Interviewer: What surface does this 78-residue minibinder cover on its target, dihydrofolate reductase from Pseudomonadota?

Target: MNITLIVAFDRNNAIGRDNELPWKLPDDLKRFKALTLGKPILMGRKTAQSLGRALPGRLNLVLTRSGQVPFADMQAVASVDAAIAQAEAAGAQELCVIGGGEVYSLIMERADLLAVTEVDTTVERADTYFPPIDPAVWEPVQRESHAVDARHAFAFDYVDYRRR

Starting binder: FSPWDRLFMIFLEQVDPAKDPANYGPKPRRLIVPEKLWKLFEKFEKLIDKAKDEKEVKKVLEEAEKEIEEVKEEYRKQ

A model of the two together, with the target as the first chain:
């Protein structure tokens, strides 16, 4: 089973301020849906809370030791290993990790692919960051650039990183 | 995920009919009129941007879901 981290971050690896994404990127949300639909998704409690509900058409796994999840149709998992086991028991070929920063850090060494959206901005007073992507470990294998347009105030690149 | 992201994801489910199970079959029905839904999104985009707390966000999202369903019912009657 492959483990993919899905993340959007700014020029300094910032992924959030006050548990929110600080930009409006409709094409990135379309991509997020396309990458995750029909697959298990793994998130921390703060990310789960920020969704406002379980995402339809996906197995919503929330990493928590308390066994409590914020919304109906989410499933608690007590560890990264339990998340992987539950995804495998569901017959999944891929587990999509969607944040936040603590969950990314916990599972980074297990990841096979980083599906990154590099947003061309700098978030002021960011409070959450994606772990550094070490170029000795991770190789960029695909880059797709997207310019500013009527619905996107910032340029961004989709970059896939694979483990060397 | 921001309140804007949550709103857009609700509408995203309606704008891509190829992924809507109701459209699977020999002659799929059009369930959604994109122009009507786009105008509806723009209305609620303004409201979600003004929402000050989670209570207001939930109210905007609930009303958006209600109006989406009304558009879908109107389309089904054609």
């Amino acid at each position: 089973m492959n483990i993919t981290l899905i993340v959007a971050f700014d020029r300094n690896n910032a992924i959030g301020r006050d548990n929110e994404l600080p930009w409006k990127l409709p094409d990135d949300l379309k991509r997020f849906k396309a990458l995750t639909l029909g697959k298990p998704i793994l998130m921390g409690r703060k990310t789960a809370q920020s969704l406002g509900r379980a995402l339809p058409g996906r197995l919503n796994l929330v990493l928590t030791r308390s066994g409590q999840v914020p919304f109906a149709d989410m499933q608690a998992v007590a560890s990264v290993d339990a998340a992987i086991a539950q995804a495998e028991a569901a017959g999944a070929q891929e587990l999509c990790v969607i944040g936040g920063g603590e969950v990314y850090s916990l599972i980074m060494e297990r990841a096979d692919l980083l599906a990154v959206t590099e947003v061309d901005t700098t978030v002021e007073r960011a409070d959450t960051y994606f772990p550094p992507i070490d170029p000795a470990v991770w190789e960029p294998v695909q880059r797709e650039s997207h310019a500013v347009d009527a619905r996107h105030a910032f340029a961004f690149d989709y970059v896939d990183y694979r483990r060397r | 995920f921001s309140p804007w992201d949550r709103l857009f994801m609700i509408f995203l489910e309606q704008v891509d009919p190829a992924k809507d199970p109701a459209n699977y079959g020999p002659k799929p029905r059009r369930l959604i009129v994109p122009e009507k839904l786009w105008k509806l999104f723009e209305k609620f985009e303004k409201l979600i941007d003004k929402a000050k707390d989670e209570k207001e966000v939930k109210k905007v999202l609930e009303e958006a879901e209600k109006e989406i369903e009304e558009v879908k019912e109107e389309y089904r009657k054609q």

Designer: Its N-terminus and first helix cover a hydrophobic patch around the target's Pro26, Leu29, Phe32 and Leu51, bordered by positively charged Lys24, Lys33, Arg53 and Arg151. All structures and outcomes here come from computing and comparing models, with nothing measured.

Interviewer: What happens with tyrosine in place of the binder's Glu13 and arginine in place of Lys19?

Designer: Predicted affinity falls sharply. Tyr13, in the first helix, hydrogen-bonds to target Arg58 but gives up the salt bridge to target Arg53. That lost charge may be responsible, since position 19 makes no lasting contact.

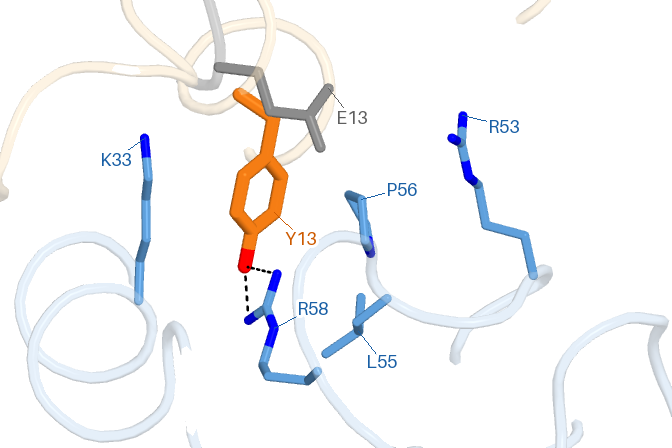
Tyrosine (orange) in place of Glu13 (gray), with target residues including Arg53 and Arg58 in blue. These views use one predicted model apiece and draw its polar contacts as dashes; only those that persist from model to model count as bonds in the text.

Interviewer: And aspartate in place of Glu13, with isoleucine in place of Leu61?

Designer: This mutant is predicted to bind better and becomes the parent, the base for further substitutions. Asp13 keeps the bridge to target Arg53, and binder Arg6 gains contact with target Gly52. The shorter acid may fit better, though Ile61, off the interface, could contribute.

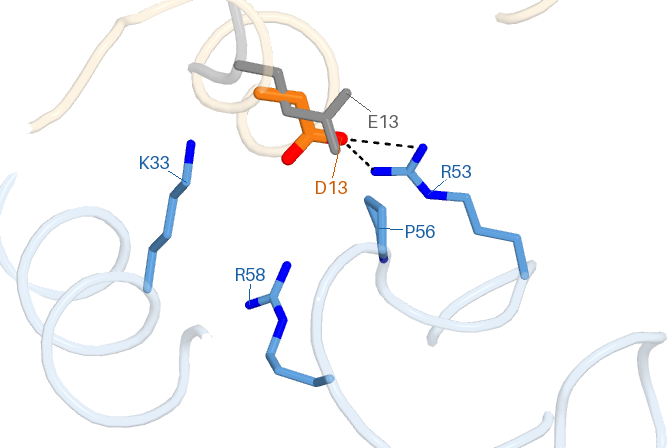
Aspartate in place of Glu13, with target Lys33 and Arg53.

Interviewer: Tyrosine in place of Trp4, and leucine in place of Lys77?

Designer: Predicted binding is about level, so the parent stays. The smaller ring still meets target Lys24 but leaves Pro26 and Leu29. A new salt bridge from binder Glu45 to that lysine may compensate.

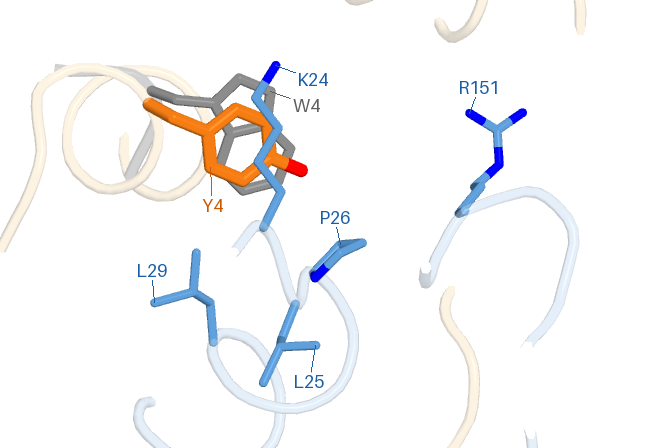
Tyrosine in place of Trp4, with target Lys24, Pro26 and Leu29.

Interviewer: What about alanine in place of Lys27 and glutamate in place of Phe41?

Designer: The pair is computed to be neutral and is not kept. Loop residue 27 loses target Glu144, and second-helix residue 41 stops grazing target Arg151. Those contacts may be dispensable, or offset by new ones to target Lys33.

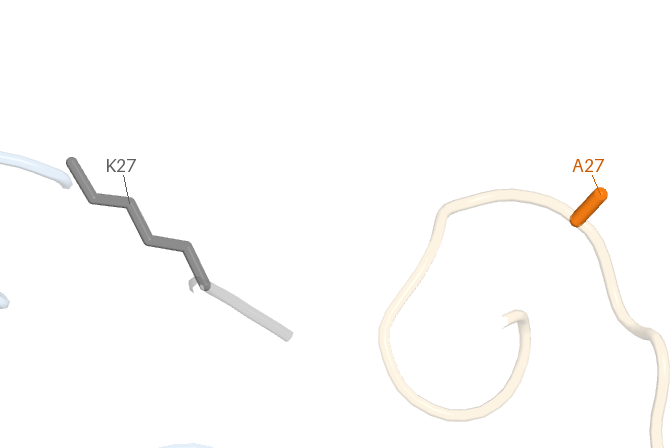
Alanine in place of Lys27, with the old binder overlaid on the new pose.

Interviewer: Methionine in place of Trp4, with tyrosine in place of Asp49?

Designer: This mutant is predicted to bind far worse and cannot be placed reliably. It removes both the ring lying against target Pro26 and Leu29 and the acid paired with target Lys24; either could matter.

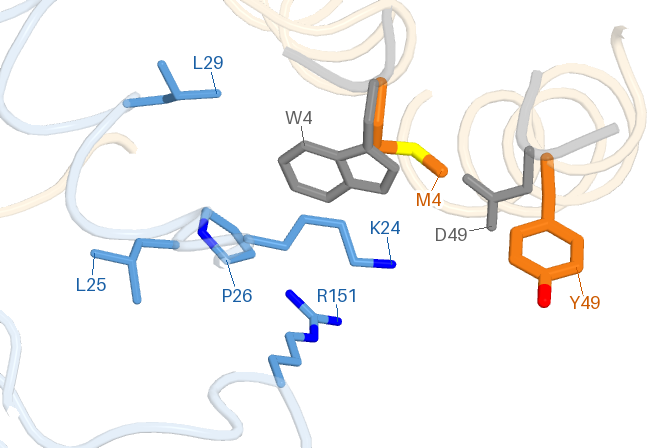
Methionine in place of Trp4 and tyrosine in place of Asp49, with target Lys24 and Pro26.

Interviewer: Valine in place of Leu12, and alanine in place of Leu31?

Designer: Predicted affinity falls. Val12 still touches target Lys30 and Lys33 but lacks leucine's backbone hydrogen bond to the latter, while loop residue 31 loses target Lys30. Valine's poorer fit in helices may play a part.

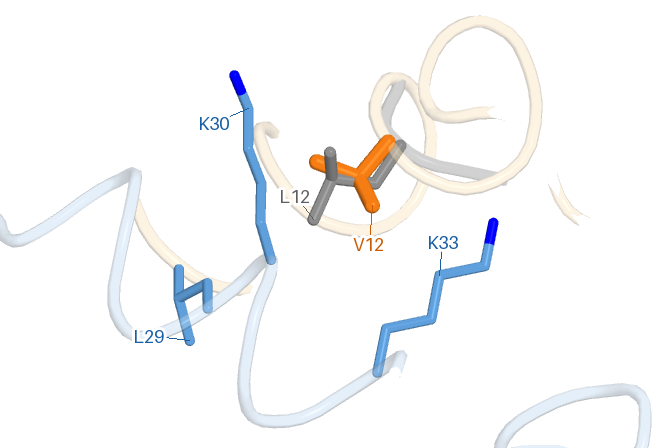
Valine in place of Leu12, with target Lys30 and Lys33.

Interviewer: How about tyrosine in place of Asp5 and arginine in place of Tyr24?

Designer: They are computed to be strongly unfavorable. Tyr5 reaches target Leu21, but the binder shifts, and its Phe1 and Trp4 leave target Leu29, suggesting crowding. Position 24 also loses target Lys33.

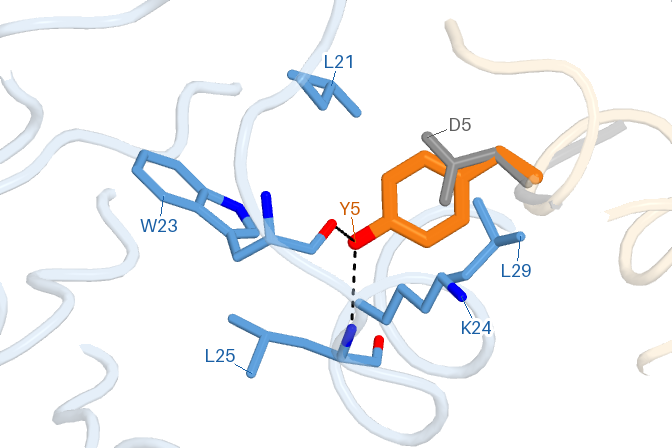
Tyrosine in place of Asp5, with target Leu21, Leu25 and Leu29.

Interviewer: Asparagine in place of Lys27, with histidine in place of Arg29?

Designer: Predicted affinity hardly moves, and the parent stays. These loop positions lose target Glu144 and a glancing contact with target Asp27, so both seem peripheral.

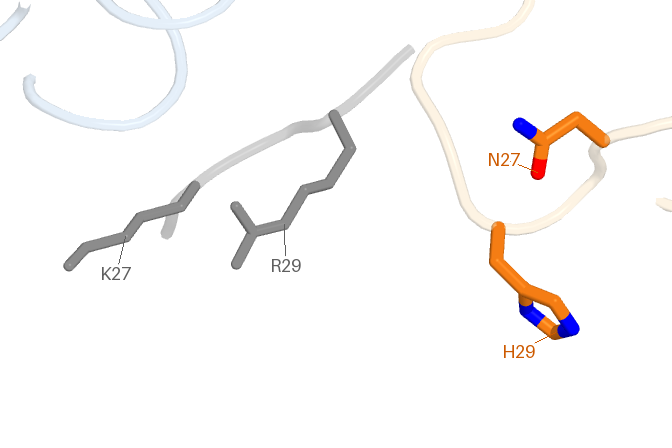
Histidine in place of Arg29 and asparagine in place of Lys27, with the old binder overlaid on the new pose.

Interviewer: Valine in place of Phe1, and tryptophan in place of Asp5?

Designer: These are predicted to weaken binding greatly. Val1 loses the ring's contacts with target Leu29, Phe32 and Thr47. Trp5 covers some of that surface, but the binder shifts and its Glu45 parts from target Arg151. Bulk at position 5 apparently cannot stand in for Phe1.

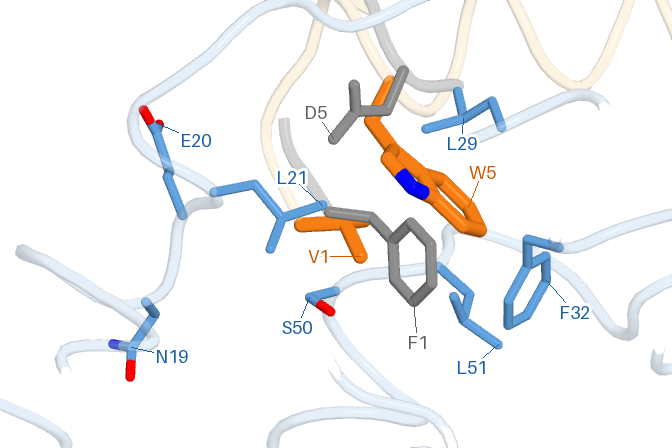
Valine in place of Phe1 and tryptophan in place of Asp5, with target Leu29 and Phe32.

Interviewer: And tryptophan in place of Phe1, with lysine in place of Arg29?

Designer: The mutant is predicted to bind about as well and is not kept. Despite a shift, Trp1 retains target Phe32, Leu51 and the backbone hydrogen bond to Ser50, so another aromatic seems acceptable.

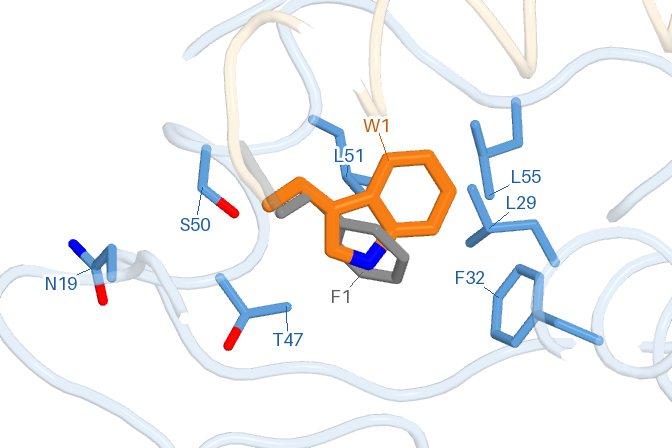
Tryptophan in place of Phe1, with target Phe32, Ser50 and Leu51.

Interviewer: Tyrosine in place of Ile32, and lysine in place of Asp49?

Designer: This one is predicted to bind worse. The second helix's salt bridge to target Lys24 gives way to neighboring positive charges, making repulsion a likely cause. Binder position 32 has no stable contact either way.

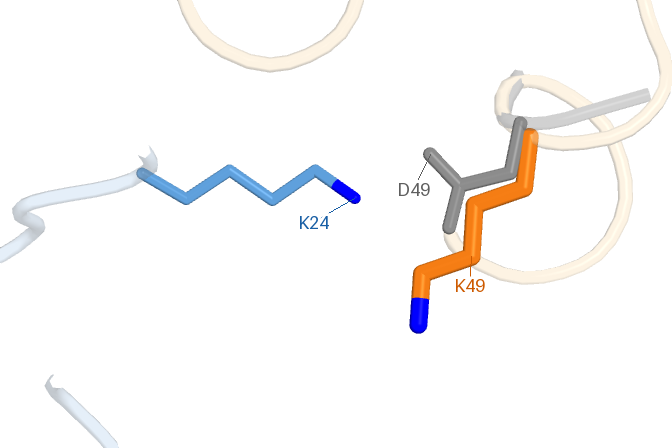
Lysine in place of Asp49, with target Lys24.

Interviewer: What of aspartate in place of Phe1 and methionine in place of Ile10?

Designer: Predicted affinity falls steeply, with no dependable binding arrangement. Ile10 only grazes target Arg53 in the parent, so I suspect the cost of putting a charge against target Phe32 and Leu51.

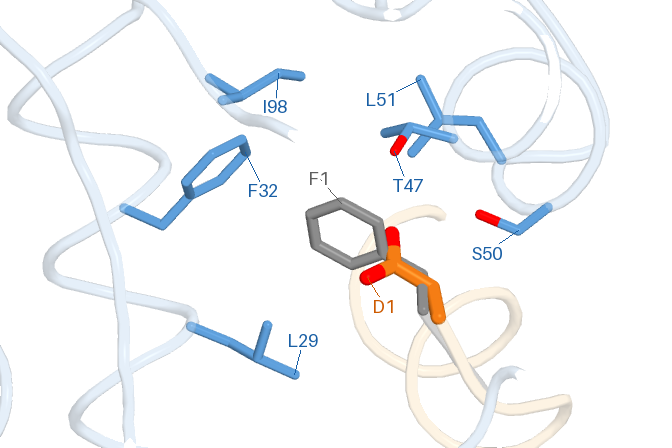
Aspartate in place of Phe1, with target Phe32 and Leu51.

Interviewer: Tryptophan in place of Phe1, with glutamine in place of Trp4?

Designer: That is computed to be highly unfavorable, and the binder's placement becomes uncertain. Since Trp1 is tolerated in another mutant, suspicion falls on trading Trp4's broad ring for a flexible, polar side chain.

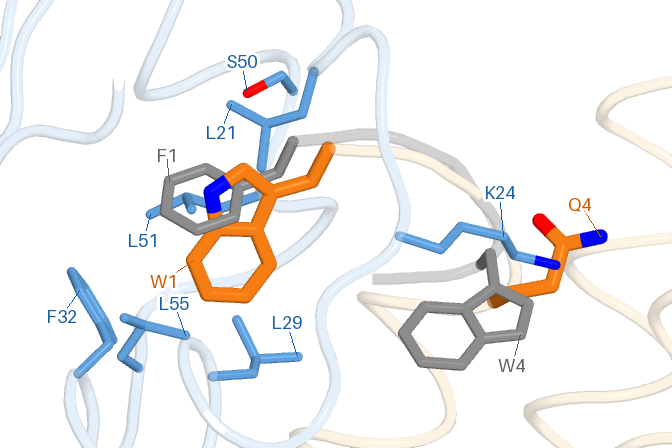
Tryptophan in place of Phe1 and glutamine in place of Trp4, with target Lys24, Leu29 and Phe32.

Interviewer: Methionine in place of Phe1, and valine in place of Ile10?

Designer: They are predicted to weaken binding. Met1 keeps target Phe32 and Leu51 but loses Leu29 and Thr47, while position 10 still just brushes target Arg53. A flexible chain may fill this site less well than a ring.

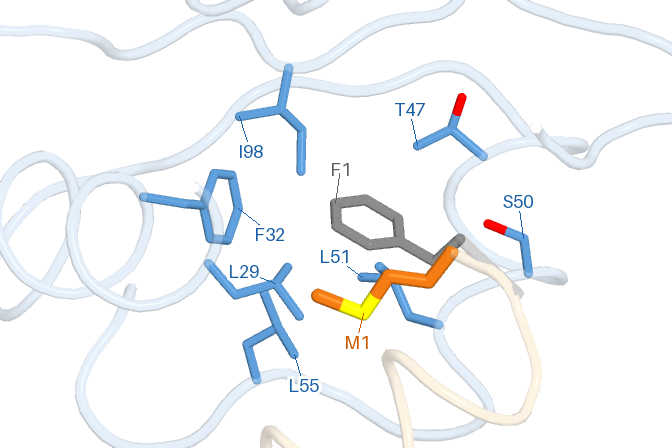
Methionine in place of Phe1, with target Leu29, Phe32 and Leu51.

Interviewer: Alanine in place of Asp5, with glutamate in place of Leu31?

Designer: Predicted binding is essentially unchanged, so the parent stays. Ala5 only skims target Leu29, and position 31 loses target Lys30. That tolerance hints that Val12, more than Ala31, explains their earlier decline.

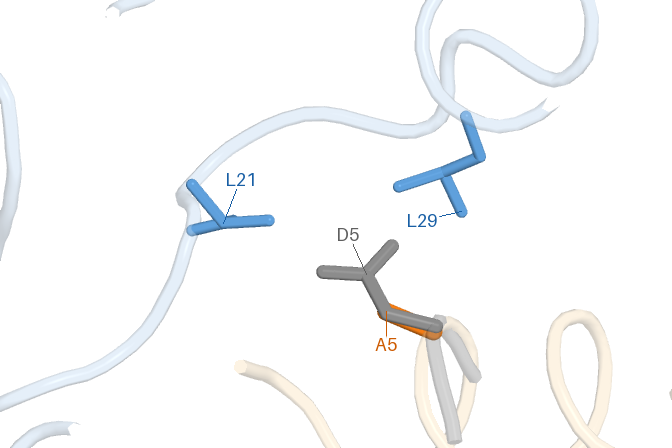
Alanine in place of Asp5, with target Leu21 and Leu29.

Interviewer: Phenylalanine in place of Met9, and glutamate in place of Pro17?

Designer: Predicted affinity rises, and this mutant becomes the parent. Phe9 keeps target Leu29 and trades Leu55 for Phe32, plausibly a good aromatic match. The binder shifts, and its Asp16 pairs with target Lys33. Glu17 makes no lasting contact, but removing proline may relax the helix, so the credit cannot be divided.

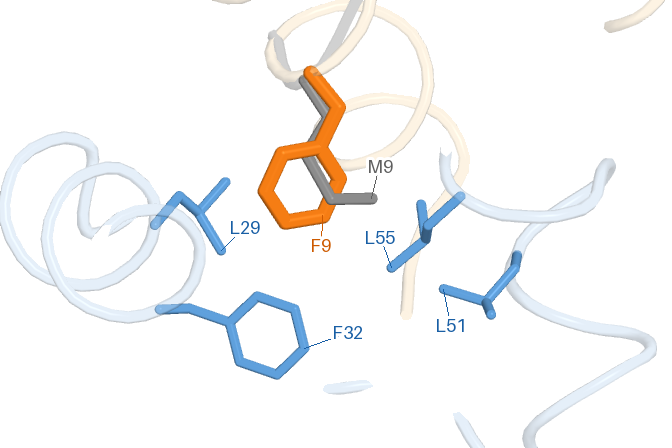
Phenylalanine in place of Met9, with target Leu29, Phe32 and Leu55.

Interviewer: How about tyrosine in place of Trp4 and alanine in place of Phe11?

Designer: The mutant is predicted to bind far worse, with no trustworthy placement. Contacts alone don't explain it: Tyr4 is tolerated in the earlier parent, and Phe11 has no steady target partner. Perhaps Phe11 supports the fold, or this parent depends more on Trp4.

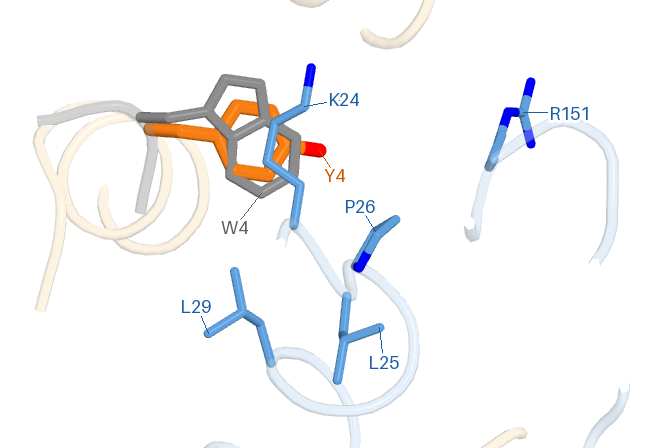
Tyrosine in place of Trp4, with target Lys24, Pro26 and Leu29.

Interviewer: Valine in place of Phe1, with isoleucine in place of Arg6?

Designer: Predicted affinity falls sharply, and no reliable complex emerges. Valine may again be too small to replace the ring, though Arg6's packing against target Leu51 and Gly52 could also be missed.

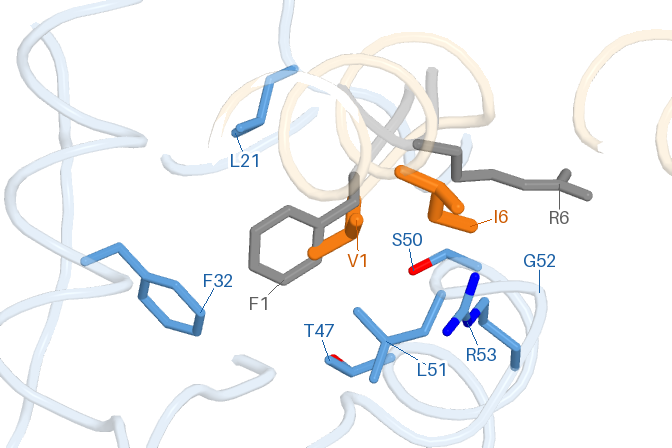
Valine in place of Phe1 and isoleucine in place of Arg6, with target Phe32, Leu51 and Gly52.

Interviewer: Which design comes out best?

Designer: The one carrying Phe9, Asp13, Glu17 and Ile61, which is predicted to bind far better than the start, with a confidently modelled interface.

Final binder: FSPWDRLFFIFLDQVDEAKDPANYGPKPRRLIVPEKLWKLFEKFEKLIDKAKDEKEVKKVIEEAEKEIEEVKEEYRKQ

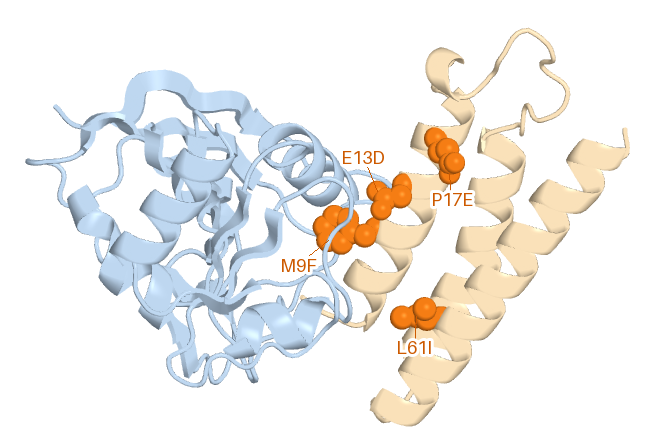
The final complex, with the target pale blue, the binder pale orange and substituted side chains as orange spheres.

Interviewer: So what does this target want from a binder?

Designer: The predictions favor aromatic rings on its hydrophobic patch: phenylalanine or tryptophan at binder position 1 against target Phe32 and Leu51, tryptophan at 4 over target Pro26 and Leu29, and phenylalanine at 9 against target Leu29 and Phe32. Binder Phe8, never varied, adds packing. Position 5 seems best small, and 12 as leucine.

Around the patch they favor acids: binder Asp13 for target Lys33 and Arg53, Asp16 for target Lys33, Glu45 for target Arg151, and Asp49 for target Lys24. They argue against nonaromatic residues at 1 or 4, bulky rings at 5, and removing the negative charge at 13 or 49. Because substitutions come in pairs, each preference remains an inference.